# Shaping a nanobody against a Methylotenera response regulator

The surface covered here spans an exposed strand, the helices on either side and the C-terminal tail of a two-component system response regulator from Methylotenera. The binder is a nanobody. All structures and outcomes are computed, and none has been checked by experiment.

Target: MACKLLIVDDNPEVCNLLKLTLAGDAYELKEVSNGVDALNAIKAWRPNIVLLDIMMPGEMNGFQVCKAVKNDPYLKHTYIALLTGKGQVKDIHQGADVGADTYLIKPFSPMVLKTLLARLTQDINFKLF

Starting nanobody: EVQLVESGGGLVQPGGSLRLSCAASGFSVYDNLMAWFRQAPGKEREGVSGIKSSYGRTYYADSVKGRFTISSDNAKNTVYLQMNSLRPEDTAVYYCARIDIVFSDDNGGSDTDYWGKGTLVTVSS

Predicted starting complex, target first:
Amino acid sequence: MACKLLIVDDNPEVCNLLKLTLAGDAYELKEVSNGVDALNAIKAWRPNIVLLDIMMPGEMNGFQVCKAVKNDPYLKHTYIALLTGKGQVKDIHQGADVGADTYLIKPFSPMVLKTLLARLTQDINFKLF
Amino acid sequence: EVQLVESGGGLVQPGGSLRLSCAASGFSVYDNLMAWFRQAPGKEREGVSGIKSSYGRTYYADSVKGRFTISSDNAKNTVYLQMNSLRPEDTAVYYCARIDIVFSDDNGGSDTDYWGKGTLVTVSS
């Protein structure tokens, strides 16, 4: 069974880069471009992993989506990687407050993205030991 | 404000047991990677155990497997380390930490982790 991965970013070039980077890997991919559609997709499709941009226009930013997911007993096991920009200590602390699992600092290479995904789907004790 | 408060350290004989507690505030223990580290005099701080409660996953250093058990009480927002069959080499200051998993091209070892003040465990006859 392929791992379901949802891409949430309002920049279509970022979404296309992510899809190309992950092509040929064992992921079933979907993408949405705003927070409301992200939350709806998470509820309906139940992805295993969400790559979630923080800064999106509209009613819900990435922190609000993450909070909604982590407060829902049926969704709170969803792995959320927040995509954050420079100056990110505040964003990481806010993400942790709402329950985000990991953080990816933009701009990032395909290699860093694949490393993140490999660690979360394998052994994450590399940070501890 | 994030706070981590360790307790439960003390003096114990070899073969004895202690239970360390880490009371957390300002964030949810359930949603975060929580860990115990220890530092013996003159040595580098080393990872002991970790827990990601939202995934039901626990992690242990090889030197403590089978003797130490990490757990959490999410209603109390507290992490525990049950230490059994203690040895003199377990003597150290034990720190509770919230560890942020951050990926960056810049090898951003950003200093975002939170650390408690530590609790001393002494294993001596």

Numbering runs sequentially along each chain and follows no antibody scheme. Replacements are always in the binder. Each mutant is built on and compared with the current lead, initially the starting nanobody.

## The CDR3 strand and CDR1

Q: Binder D100 packs on target I92 and Y103. Binder F103 pairs its backbone with the target strand and rests on T115, L116, R119 and F126. Briefly: D100A/F103Y and binding?

A: The pair is predicted to improve it and becomes the lead. Alanine still touches target Y103, while the tyrosine keeps the pairing and contacts T115 and L116. Removing a charge from a hydrophobic spot may help, but neither replacement is tested alone.

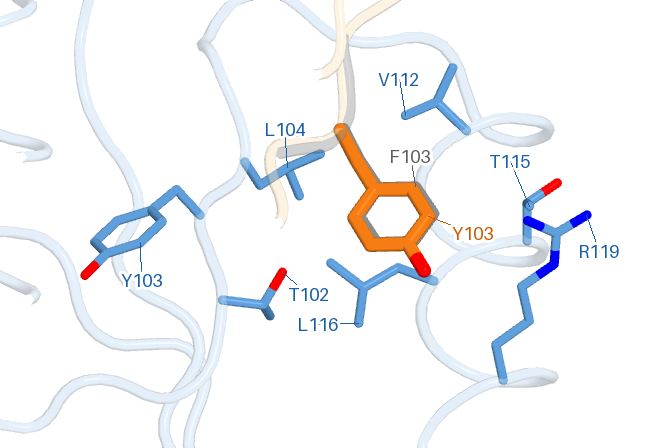
F103Y beside target T115, L116 and R119, with the old side chain gray, the new one orange and target residues blue. Here and below, any dashes link polar atoms that lie close in one sampled model; a bond that most other predictions lack is treated as absent in the text.

Q: Binder F27 grazes target D97, I101 makes backbone hydrogen bonds to target T102 and Y103, and D111 has no steady partner. What is the expected outcome of F27T/I101Y/D111Q?

A: Probably much diminished binding, so the lead stands. No reliable pose emerges. Tyrosine might crowd the strand pairing, though any of the three could be responsible.

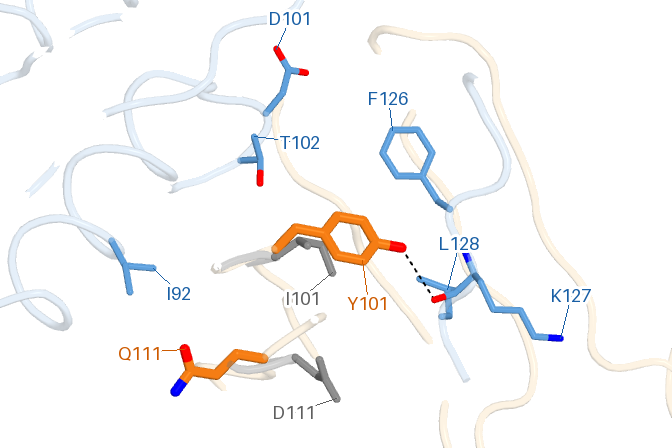
I101Y and D111Q near target T102, F126 and K127.

Q: Binder G26 brushes target D97, N32 hydrogen-bonds to the target A96 backbone, and Y103 lies on target T115 and L116. Should G26N/N32K/Y103F go into affinity maturation?

A: No; it is predicted to undermine binding severely, leaving the pose uncertain. The starting design accommodates F103, so suspicion falls on the CDR1 replacements.

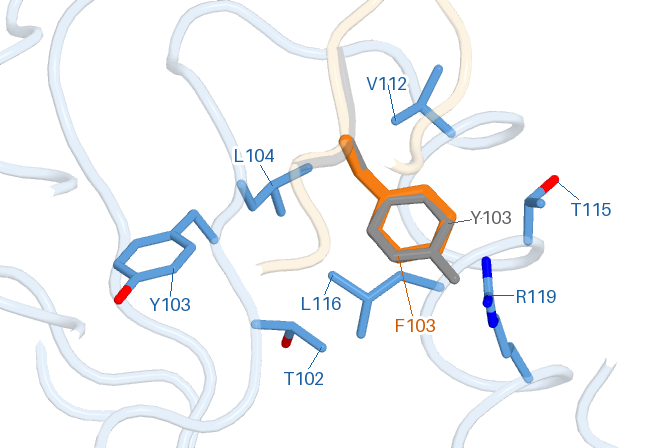
Y103F beside target T115, L116 and R119.

Q: Binder Y30 packs on target K76, while D105 touches target F108 and hydrogen-bonds to S109. Suppose someone swaps in Y30D/D105P. Is that an upgrade?

A: No, a predicted downgrade, and it is set aside. D30 forms a salt bridge with target K76, but P105 only packs on target I105. Losing the S109 hydrogen bonds may outweigh the new bridge.

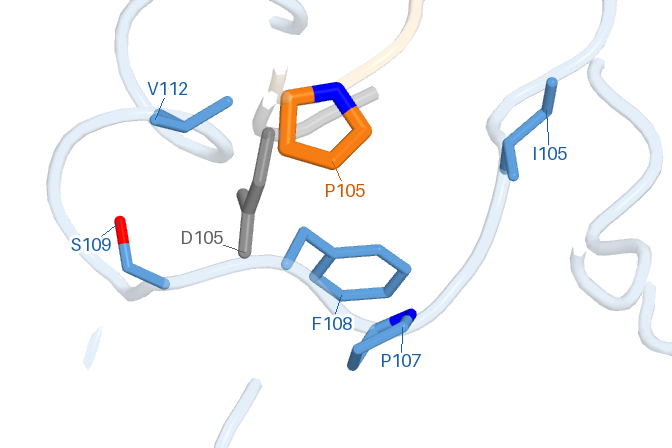
D105P near target I105, F108 and S109.

## CDR2 and the flanks of CDR3

Q: Binder F27 skims target D97, K52 forms a salt bridge with target D101, and S54 bonds through its backbone to target H77. Is F27K/K52L/S54D predicted to improve on the lead?

A: No, it is a long step backward, with no dependable pose. Removing the lysine and adding an acid near target D101 plausibly turns attraction into repulsion.

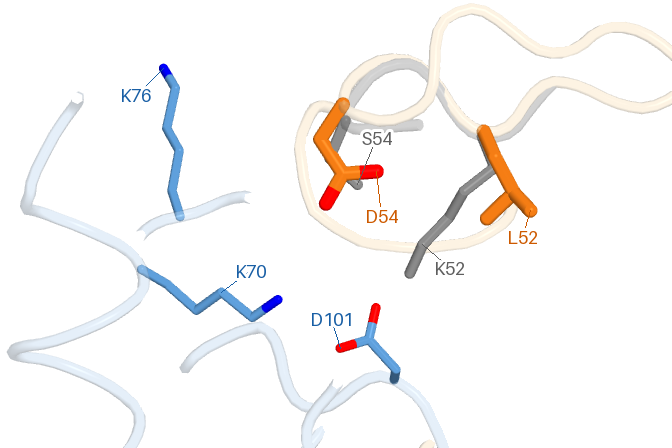
K52L and S54D, laid onto the earlier design's pose, near target K70, K76 and D101.

Q: Binder G26 grazes target D97, R57 hydrogen-bonds to the target T121 backbone, and S104 packs on target I105. Briefly: G26K/R57K/S104Y and binding?

A: The combination is predicted to impair it badly and is dropped. The pose is unresolved. Tyrosine may be too bulky beside the paired strand, but the cause is not isolated.

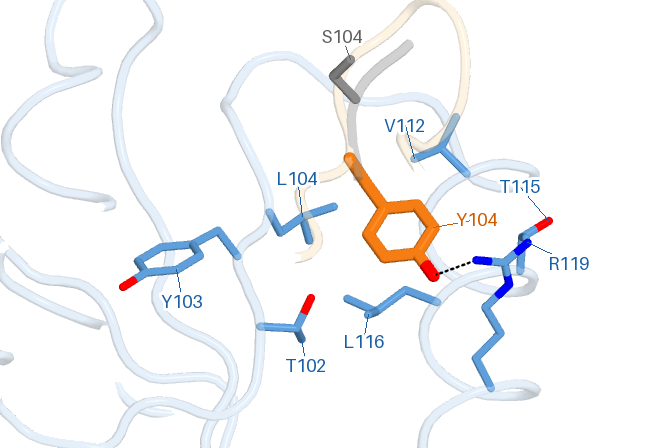
S104Y with target Y103, L104 and V112.

Q: Binder R98 packs on target A96 and forms a salt bridge with D97, Y114 rests on target H93, and D111 lacks a steady contact. What is expected of R98I/D111S/Y114H?

A: Probably far weaker binding, so the lead stays. The model cannot place this mutant reliably. Isoleucine cannot pair with target D97, which is one possible cause.

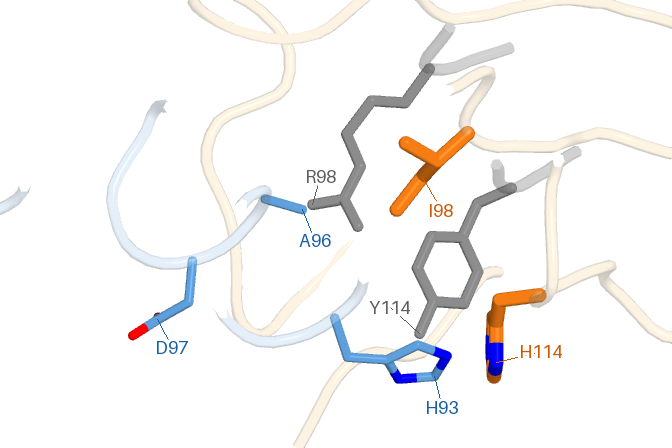
R98I and Y114H facing target H93, A96 and D97.

## The outer CDR3 loop and the rim

Q: Binder D106 has no steady partner on the target. Should D106E go into affinity maturation?

A: Yes; it is predicted to boost binding and becomes the lead. E106 forms a salt bridge with target K86, probably because an extra methylene brings the same charge within reach.

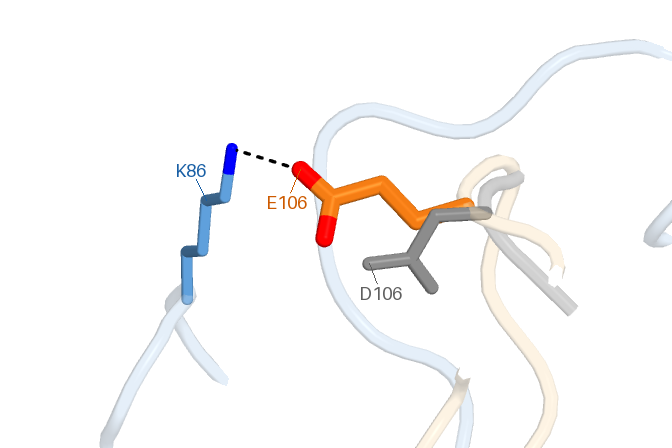
D106E with target K86.

Q: Binder S54 brushes target H77 and D101, D111 forms a salt bridge with target K127 in this lead, and T112 has no steady contact. Would S54V/D111L/T112D be an upgrade?

A: Yes, a predicted upgrade, and all three carry forward. V54 packs on target H77, and binder Y55 gains a hydrogen bond to target D101. L111 and D112 find no steady partners, and the bridges to target K127 and K86 disappear. Better seating of CDR2 may compensate.

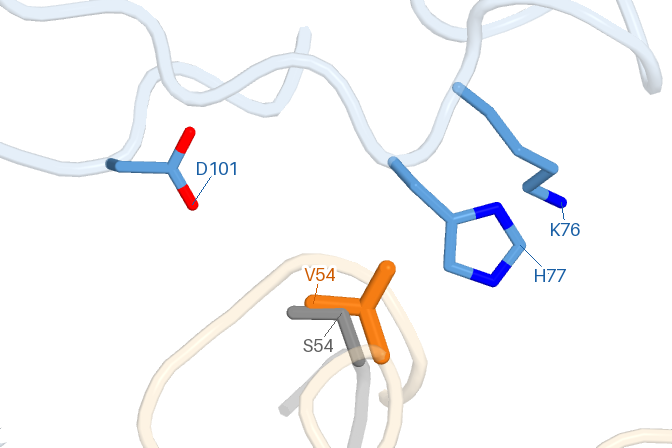
S54V near target K76, H77 and D101.

Q: Binder D31 only skims target K70, K76, G99 and D101, while G108 and S110 make no steady contact. Is D31L/G108E/S110R predicted to improve on the lead?

A: Yes, and it takes over as lead. L31 packs on target K70 and G99, E108 forms a salt bridge with target R119, and R110 lies against target L128. Each longer side chain finds a partner, so the gain may be shared.

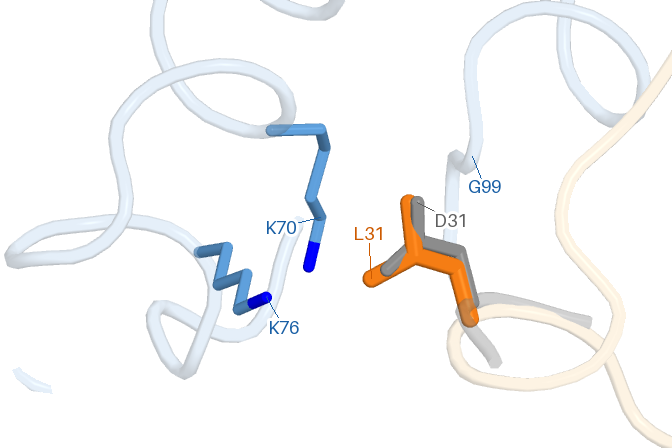
D31L near target K70, K76 and G99.

Q: Binder R57 now forms a salt bridge with target D123. Briefly: R57K and binding?

A: Essentially no predicted effect, and arginine stays. Lysine has no steady contact, while binder Y59 and I99 gain packing on target L128. The bridge appears dispensable, which suggests R57K was not the main problem in G26K/R57K/S104Y.

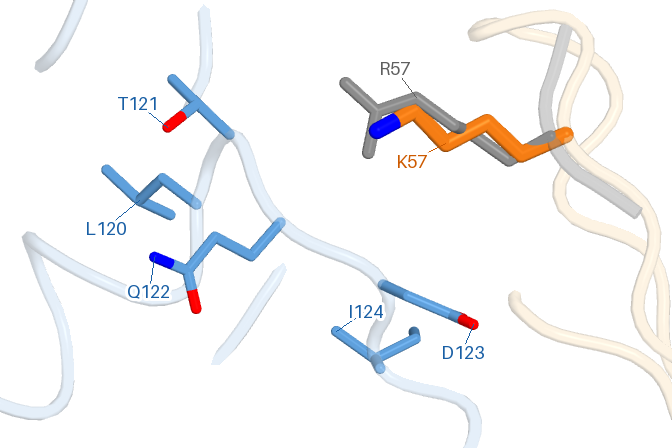
R57K beside target T121, Q122 and D123.

## The target's tail and lysine patch

Q: Binder G50 grazes target F126, R98 pairs with target D97, and I101 bonds to the target strand. What is the expected outcome of G50K/R98K/I101V?

A: Probably greatly diminished binding, and the mutant is dropped. V101 still pairs with the strand, but K98 loses the salt bridge. K50 presses into target F126, K127 and F129, and the pose shifts. Its added bulk may displace the binder despite the new contacts.

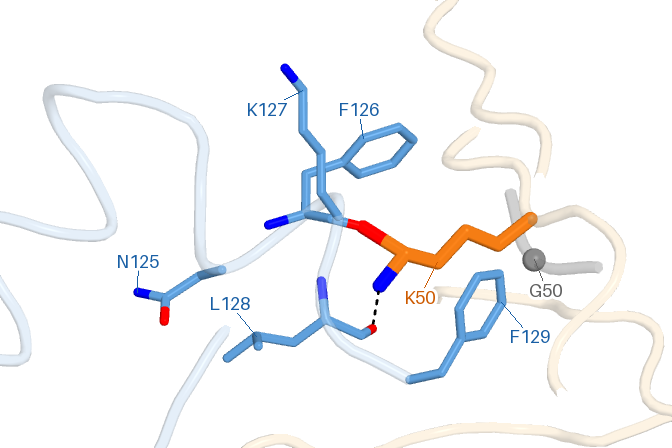
G50K against target F126, K127, L128 and F129.

Q: Binder Y30 packs on target K76. Should Y30R go into affinity maturation?

A: No; on its own it is predicted to undermine binding sharply. Arginine only brushes target K70 and N71, and binder V54 and Y55 lose contacts with target H77. A positive charge is probably unwelcome beside target K70 and K76, consistent with the bridge D30 formed earlier.

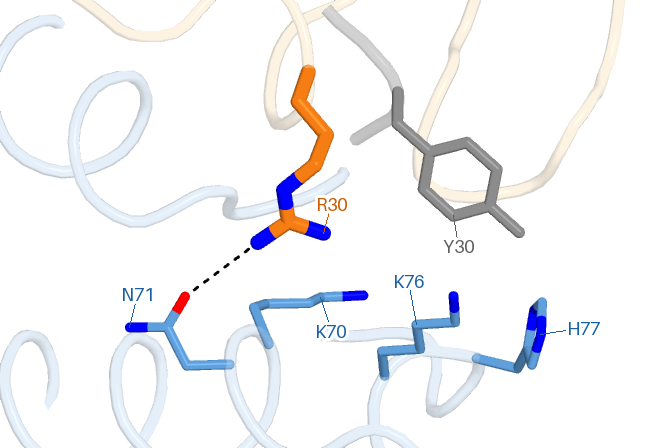
Y30R near target K70, N71, K76 and H77.

## The strand and neighbouring helices

Q: Binder F27 skims target A96 and D97, A35 has no steady contact, and I101 bonds to target T102 and Y103. Would F27H/A35G/I101V be an upgrade?

A: No, the prediction is more of a wash, and the lead stays. H27 and G35 have no steady partners, while V101 preserves the backbone bonds. Valine seems tolerated, pointing to G50K or R98K as the earlier liability.

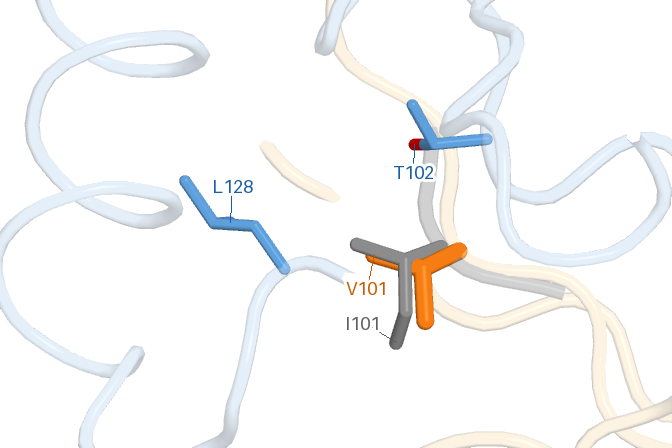
I101V near target T102 and L128.

Q: Binder D113 packs on and hydrogen-bonds to target H93. Is D113P predicted to improve on the lead?

A: Yes, by a wide margin, and it becomes the lead. Proline makes no steady target contact, and binder E108 loses its salt bridge. Elsewhere, binder F27 settles on target D97, V54 bonds to target H77 and Y55 to target K70. Local contacts do not explain the gain; proline may stiffen CDR3 in a favorable shape.

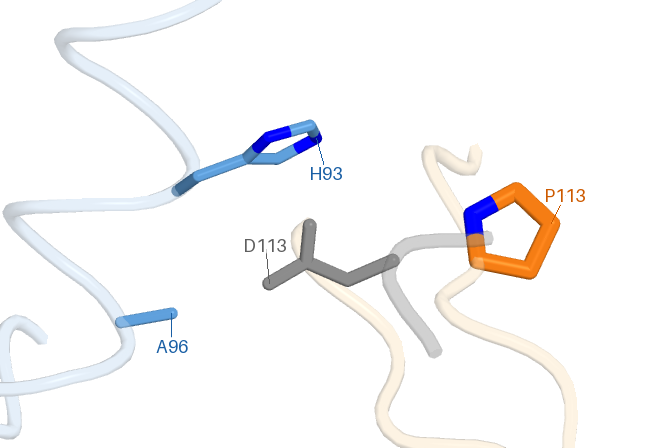
D113P near target H93 and A96.

Q: Binder Y103 rests on target T115, L116 and R119, and L111 now packs on target L128. Briefly: Y103T/L111N and binding?

A: The pair is predicted to impair it heavily and is set aside. T103 keeps the backbone pairing but trades the helix contacts for target L104, while N111 only grazes the tail. Lost hydrophobic packing at either site could be responsible.

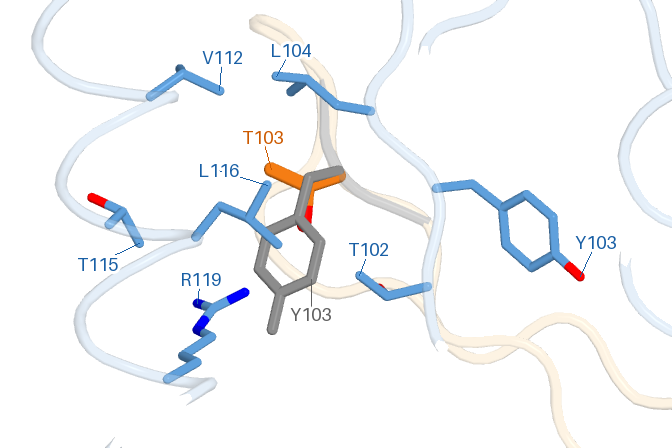
Y103T with target L104, T115, L116 and R119.

Q: Binder L33 packs on target F126, G50 brushes target L128, and Y103 lies against the target helix. What is expected of L33Y/G50R/Y103I?

A: Probably much weaker binding, so the lead stands. Y33 and R50 find no steady partners, and binder F37 loses target L128. I103 touches target L104 and L116 but misses T115 and R119. Crowding at the tail and loss of the ring may both contribute.

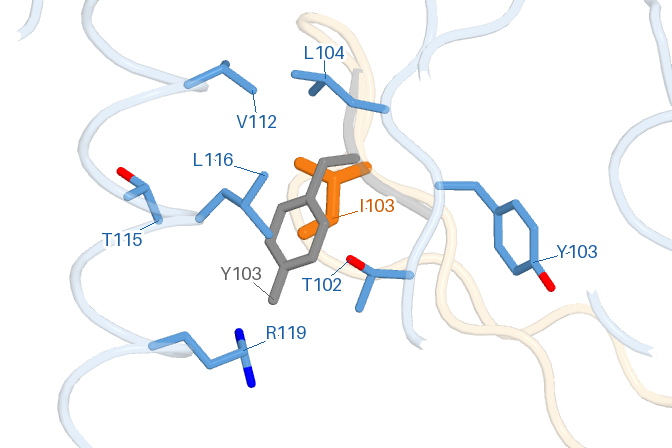
Y103I with target L104, T115, L116 and R119.

## The whole interface

The best design is the lead produced by D113P, predicted to bind far better than the start. It carries D31L/S54V/D100A/F103Y/D106E/G108E/S110R/D111L/T112D/D113P.

Final nanobody: EVQLVESGGGLVQPGGSLRLSCAASGFSVYLNLMAWFRQAPGKEREGVSGIKSVYGRTYYADSVKGRFTISSDNAKNTVYLQMNSLRPEDTAVYYCARIAIVYSDENEGRLDPYWGKGTLVTVSS

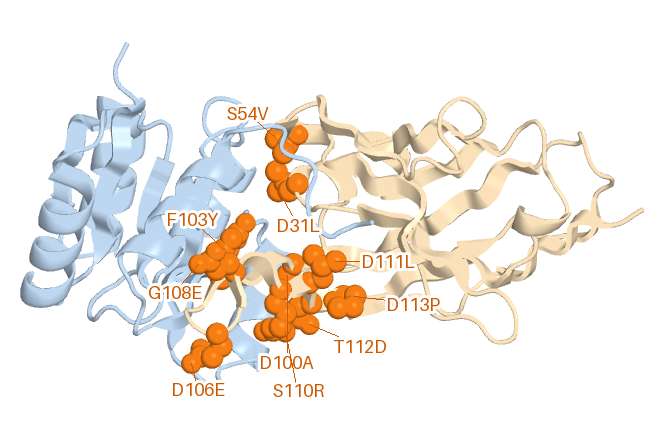
The final complex, with the target pale blue, the binder pale orange and side chains that differ from the start as orange spheres.

The predictions favor a CDR3 whose positions 101 and 103 pair with the target strand, with isoleucine or valine at 101 and an aromatic ring at 103 against target T115, L116 and R119. Proline at binder 113 and glutamate at 106, reaching target K86, have the clearest individual support.

Around this core, the models favor keeping binder K52 and R98 opposite target D101 and D97, and D105 bonded to target S109. Nonpolar binder L31 and V54 suit target K70 and H77, while L33, F37 and L111 cover the hydrophobic tail. This evidence comes from contacts and combined replacements, so it is less certain.

Above all, the predictions argue against arginine at binder 30. More tentatively, they disfavor long basic side chains at 50, tyrosine at 101 or 104, proline at 105 and loss of the ring at 103.